Shaping a minibinder for a plant 14-3-3 protein

A lone tryptophan, the only one in the target's sequence, sits at one edge of a site built from helices. Nearby are several arginines and lysines and a stretch of mostly nonpolar side chains that includes a cysteine. The target is the 14-3-3-like protein GF14 iota isoform X1 from Camelina sativa, and the binder is a miniprotein of 71 residues.

Target sequence: MSSSGSDKERETFVYMTKLSEQAERYDEMVETMKKVARVNSELTVEERNRLSVGYKNVIRARRASWKIMSSIKQNEECKGNESNVKHIKGYRQKVEDELANICQDILKPH

Starting binder: QKISENFIELFFQLIKDLIGGIDIKFVIKLIKKVAPKYSSSPDVDKFIDKLENADTDEELEEVIEKFLKKQ

All structures and effects on binding described here come from a computer model's assessment of the interface, not from experiment.

The binder meets the site mainly with its first two helices and the loop between them. Each candidate makes one or two substitutions in the current lead, the best design so far, and is compared with it. At first, the lead is the starting binder.

In the binder's first helix, F7 rests against target L51, I106 and H110, while L18 touches target I59, R63 and L99. What happens with F7W and L18I together? The modelled interface deteriorates. W7 keeps target L51 and I106 but not H110, and I18 reaches only target R63. Binder I3 also leaves target L107, and binder Q13 loses its hydrogen bond to target K56. Isoleucine branches close to the backbone and may not reach the nonpolar surface that leucine covers, though the bulky tryptophan could share the blame.

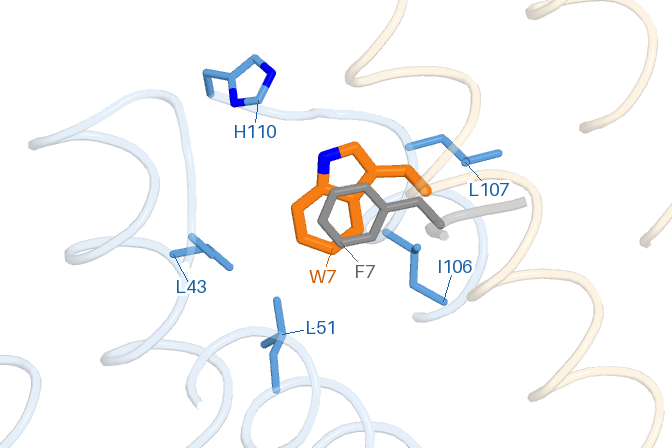
F7W beside target L51, I106, L107 and H110, with the old side chain in gray, the new one in orange and the target's residues in blue. Dashes in these pictures mark polar contacts in a single prediction; the description keeps to bonds found in a majority of the models.

What if F7V alone replaces that same ring, which lies on target L51, I106 and H110, with a small branched side chain? The prediction is essentially unchanged, and the lead stays. V7 touches target I106 and L107, giving up L51 and H110. An aromatic ring appears to be dispensable here.

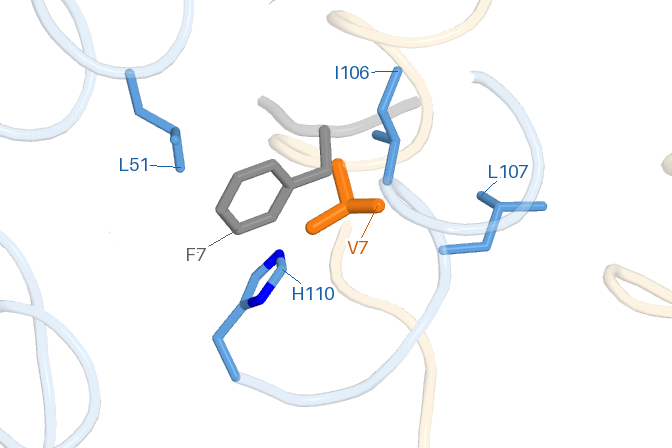
F7V near target L51, I106, L107 and H110.

Binder D17, also in the first helix, forms a salt bridge with target R60, and its backbone makes a hydrogen bond to target R63. How does the uncharged D17Q fare? There is neither a predicted gain nor a loss. The salt bridge goes, but Q17 lies against target K56 and hydrogen-bonds to that residue's backbone, while the bond to R63 persists. Either the charge pair contributes little or the new contacts make up for it.

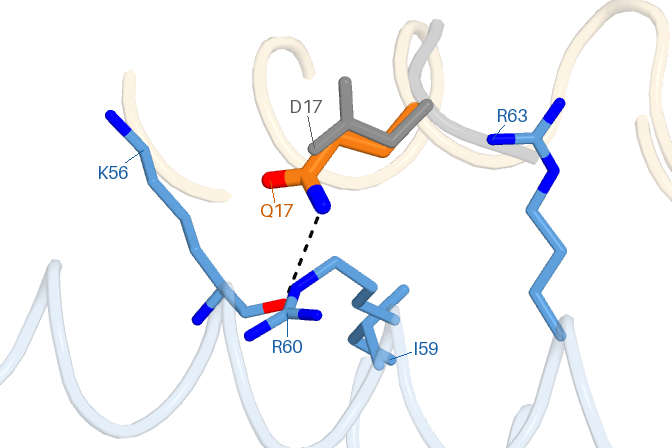
D17Q among target K56, I59, R60 and R63.

Midway along the first helix, binder F11 touches target C103, and binder L14 nestles among target Y55, K56, I59 and I106. What do F11L and L14E do as a pair? They bring a large predicted loss, and the model can no longer place the binder reliably. Burying a charged glutamate among mostly nonpolar groups is costly, even with a lysine nearby, so L14E is the likelier cause, although this candidate cannot separate the two.

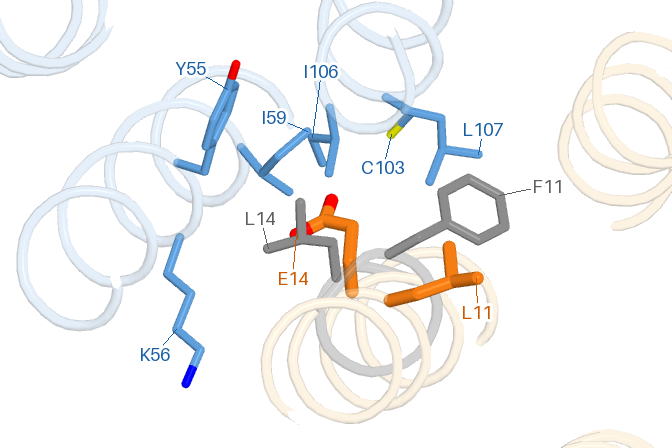
L14E and F11L, laid onto the earlier design's pose, with target Y55, K56, I59, C103, I106 and L107.

Suppose F7Y adds a hydroxyl to the ring on target L51, I106 and H110, while D17P replaces the aspartate paired with target R60. Which way does the prediction go? The modelled interface deteriorates. Y7 keeps only target H110, and P17 retains the backbone bond to target R63 without the salt bridge. Binder V34 picks up target Q104, but binder Q13 parts from target K56 and binder L18 from target L99. Proline lacks the amide hydrogen a helix uses and may disturb this stretch, though the tyrosine could contribute.

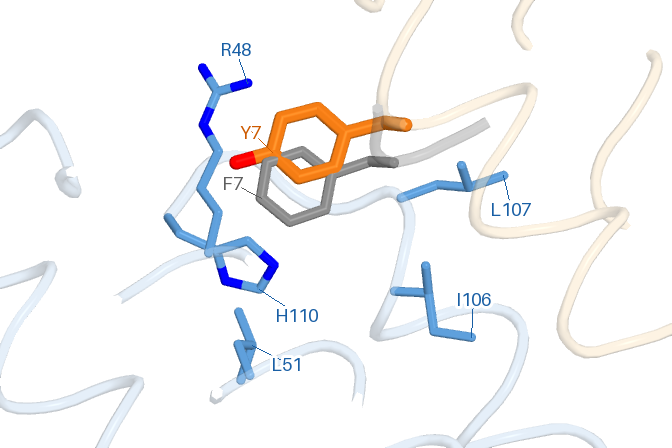
F7Y with target R48, L51, I106, L107 and H110.

And if F7Y, at the same contact with target L51, I106 and H110, comes with K33R, where a lysine in the second helix only grazes target Q104? The modelled interface holds steady. Y7 now lies against target R48, L51 and I106, R33 merely brushes target A100 and Q104, and binder I3 leaves target L107. Tyrosine can evidently be accommodated, which points toward the proline as the trouble in the previous candidate.

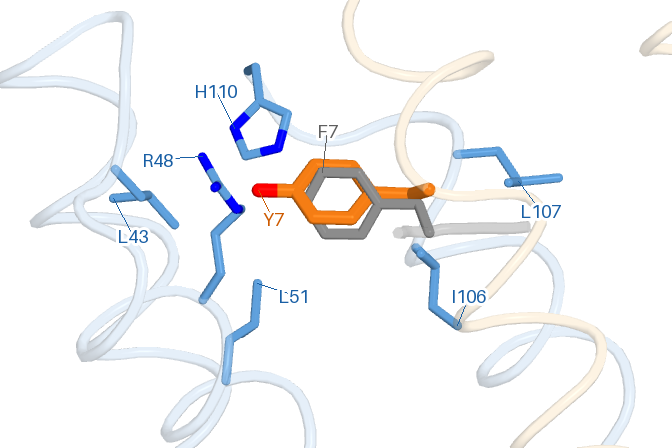
F7Y with target L43, R48, L51, I106, L107 and H110.

Near the binder's N terminus, the loop residue I3 touches target L107, while binder F11 sits on target C103. How do I3Q and F11L compare with the lead? They come out about level in the model and are not kept. Q3 makes only glancing contact with target S41 and R48, but L11 spreads across target C103, I106 and L107, and binder V34 also reaches C103. Binder L10 loses target I106, and binder Q13 loses target K56. Leucine seems a workable nonpolar stand-in at position 11, strengthening the case against the earlier L14E.

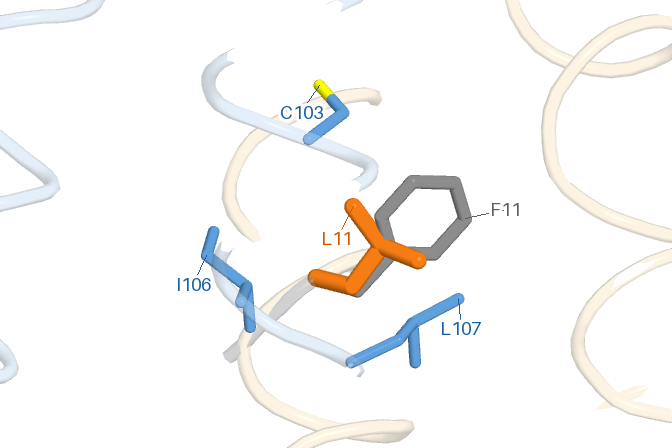
F11L beside target C103, I106 and L107.

In the loop between the helices, binder I22 leans on target R63 and the tryptophan, W66. What comes of removing one methyl group with I22V? The modelled interface improves, and this candidate becomes the current lead. V22 stays on target W66 and lets go of R63. Binder L14 trades target I106 for C103, and binder L30 gains target Q104. The smaller side chain may let the helices settle a little differently, an effect felt beyond the loop.

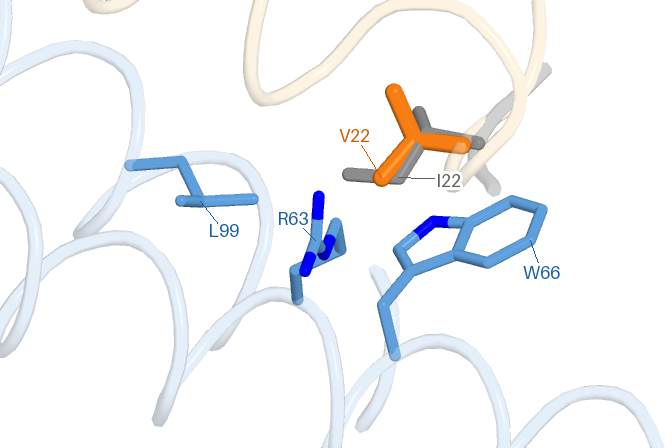
I22V near target R63, W66 and L99.

In this new lead, binder L30 on the second helix covers target A100, C103 and Q104. How does L30M, longer but still nonpolar, perform? The predicted loss is large. M30 keeps target A100 and C103 but misses Q104. Other contacts fall away too: binder I8 with target L107, binder Q13 with target K56, and binder L14 with target C103. Leucine's compact, branched shape probably suits this spot better than a flexible chain, so being nonpolar is not enough.

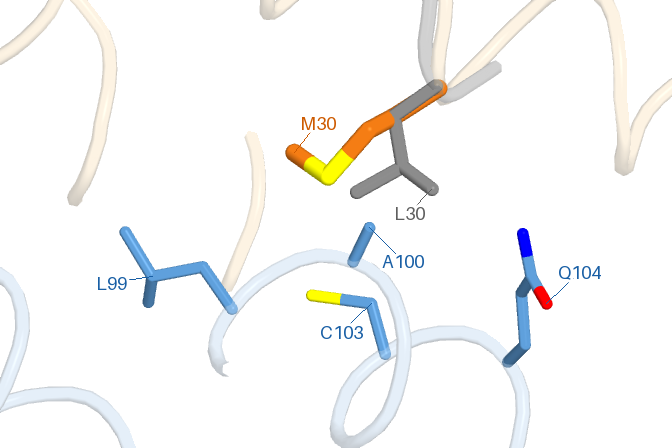
L30M with target L99, A100, C103 and Q104.

Binder E5, early in the first helix, has no lasting contact with the target. What does E5P do? The prediction scarcely moves, and the lead is retained. P5 makes no lasting contact either, while binder F7 regains target H110. Proline is generally easier to accept in the first turn of a helix than farther along, which may be why it passes here.

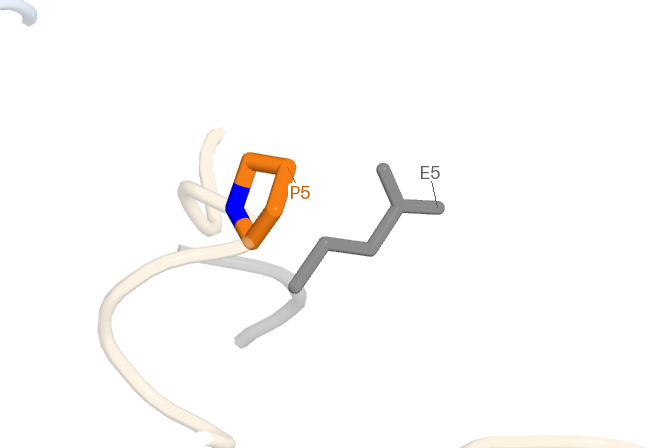
E5P, with no target residue close enough to be drawn.

Binder F11 now lies against both target C103 and L107. What is the effect of adding a hydroxyl with F11Y? The modelled interface deteriorates sharply. Y11 still touches both residues, so its own contacts do not explain the result. Binder L14 shifts from target C103 to I106, binder F7 reaches target H110, and binder Q13 and L30 stop resting on target K56 and Q104, respectively. Perhaps the hydroxyl crowds its neighbours or is buried without a hydrogen-bond partner.

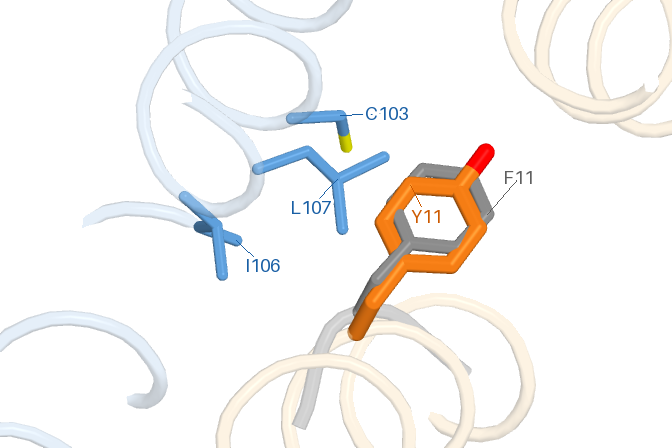
F11Y beside target C103, I106 and L107.

Binder F7 touches target L51 and I106 in the current lead, and binder L14 touches target Y55, K56, I59 and C103. What follows when F7L and L14A shrink both? A large predicted loss results. L7 only skims target I106, L107 and K108, and A14 hardly reaches target I59 and I106. Binder Q13 loses its hold on target K56, and binder L30 leaves target Q104. Since position 7 has already accepted valine, the likelier cause is the hollow left by alanine at position 14.

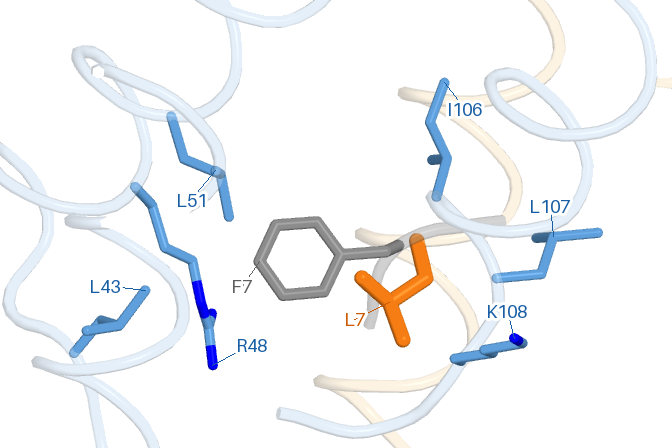
F7L with target L43, R48, L51, I106, L107 and K108.

How does the model respond to F11R, which puts arginine in place of the ring on target C103 and L107? The modelled interface deteriorates severely, and no dependable binding arrangement emerges. A charged group is presumably hard to bury on this nonpolar patch, in keeping with the poor showing of tyrosine and the apparent tolerance of leucine.

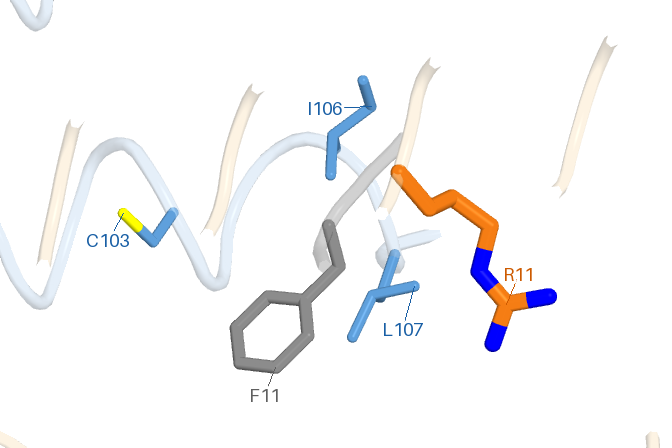
F11R, laid onto the earlier design's pose, with target C103, I106 and L107.

Both V22 and D23 in the binder's loop rest on target W66. What happens when V22A shortens one and D23E lengthens the other? The predicted loss is again large, with the binder's placement left uncertain. Alanine may be too small to cover the tryptophan, or glutamate may upset the loop, and the pair does not tell us which. Trimming position 22 from isoleucine to valine is no guarantee that further trimming helps.

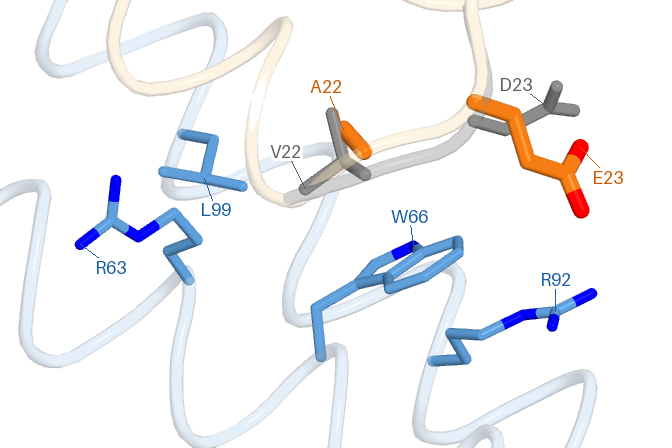
V22A and D23E, laid onto the earlier design's pose, with target R63, W66, R92 and L99.

Binder L10 touches target S52 and I106, next to binder F11 on target C103 and L107. Where do L10R and F11I lead? The modelled interface deteriorates greatly, and the model finds no convincing way to seat the binder. Arginine brings positive charge to a partly nonpolar spot near target K56, while isoleucine may fit position 11 less well than leucine or phenylalanine. Either could be responsible.

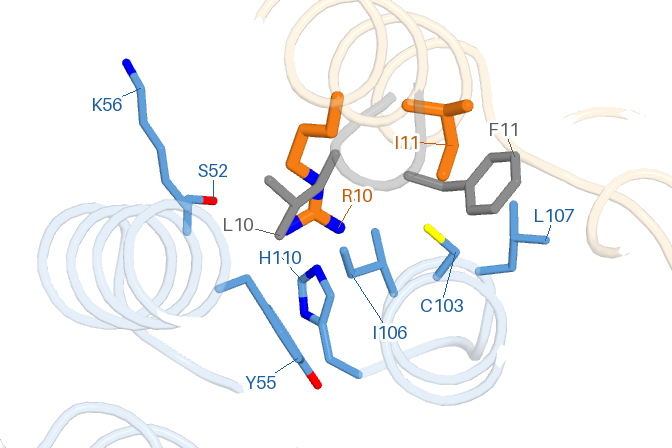
L10R and F11I with target S52, Y55, K56, C103, I106, L107 and H110.

Near the start of the second helix, binder F26 covers target E96, L99 and A100. What does the smaller F26V do? The prediction stays about the same, so the lead stands. V26 touches target W66 and E96, and binder L30 takes up contact with target L99. Binder L10 shifts from target I106 to Y55 and K56, while binder F11 leaves target L107 and binder Q13 no longer rests on K56. Such repacking may compensate for the missing ring.

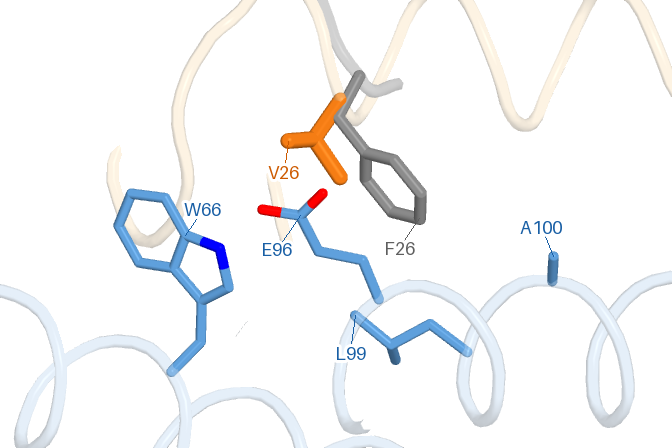
F26V among target W66, E96, L99 and A100.

Binder F7 lies on target L51 and I106, whereas binder Y38, in the second helix, makes no consistent contact. What do F7S and Y38F do together? They yield a predicted gain, and this candidate becomes the current lead. Both S7 and F38 touch target L107, which binder I8 no longer does. Binder Q13 adds a hydrogen bond to target S52, and binder L14 recovers target I106. A small residue at position 7 may make room while the less polar ring at 38 settles against the leucine, but neither substitution is tested alone.

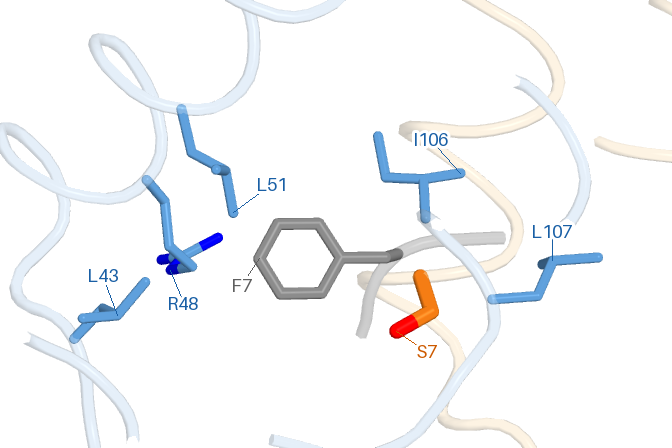
F7S with target L43, R48, L51, I106 and L107.

That candidate is the best overall. It carries F7S, I22V and Y38F, and its modelled interface is confidently predicted and greatly improved over the start.

Final binder: QKISENSIELFFQLIKDLIGGVDIKFVIKLIKKVAPKFSSSPDVDKFIDKLENADTDEELEEVIEKFLKKQ

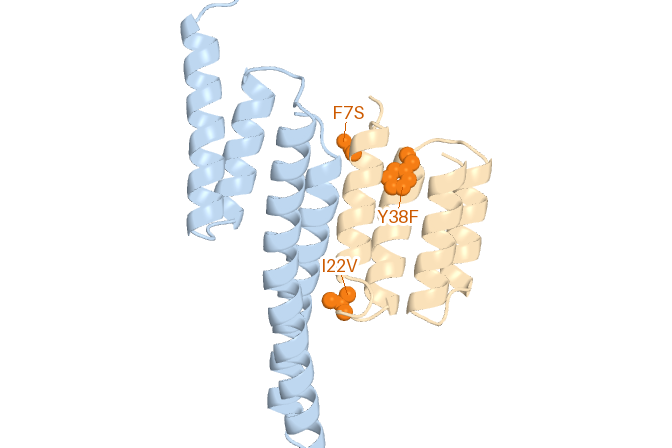
The whole final complex, with the target in pale blue, the binder in pale orange and the side chains that differ from the start as orange spheres.

For this target, the predictions favor a closely fitted nonpolar core. Binder L14 sits among target Y55, K56, I59, C103 and I106, binder F11 covers target C103 and L107, and binder L30 lies on target A100, C103 and Q104. Leucine is preferred at 14 and 30, and phenylalanine or perhaps leucine at 11. Leucines at binder positions 10 and 18 flank this core and appear worth keeping, though each is changed only as part of a pair.

At the edges, the predictions favor valine at binder position 22, with D23 beside it, against target W66, and the combination of S7 and F38 around target L107. Polar anchoring comes from binder Q13, bonded to target S52 and K56, and from the backbone of binder D17, bonded to target R63. Neither the salt bridge to target R60 nor a ring at binder position 7 or 26 seems necessary. The model argues most directly against tyrosine or arginine at binder position 11 and methionine at 30. On the weaker evidence of paired substitutions, it also discourages glutamate or alanine at 14, arginine at 10, proline at 17, and changing the loop to A22 and E23.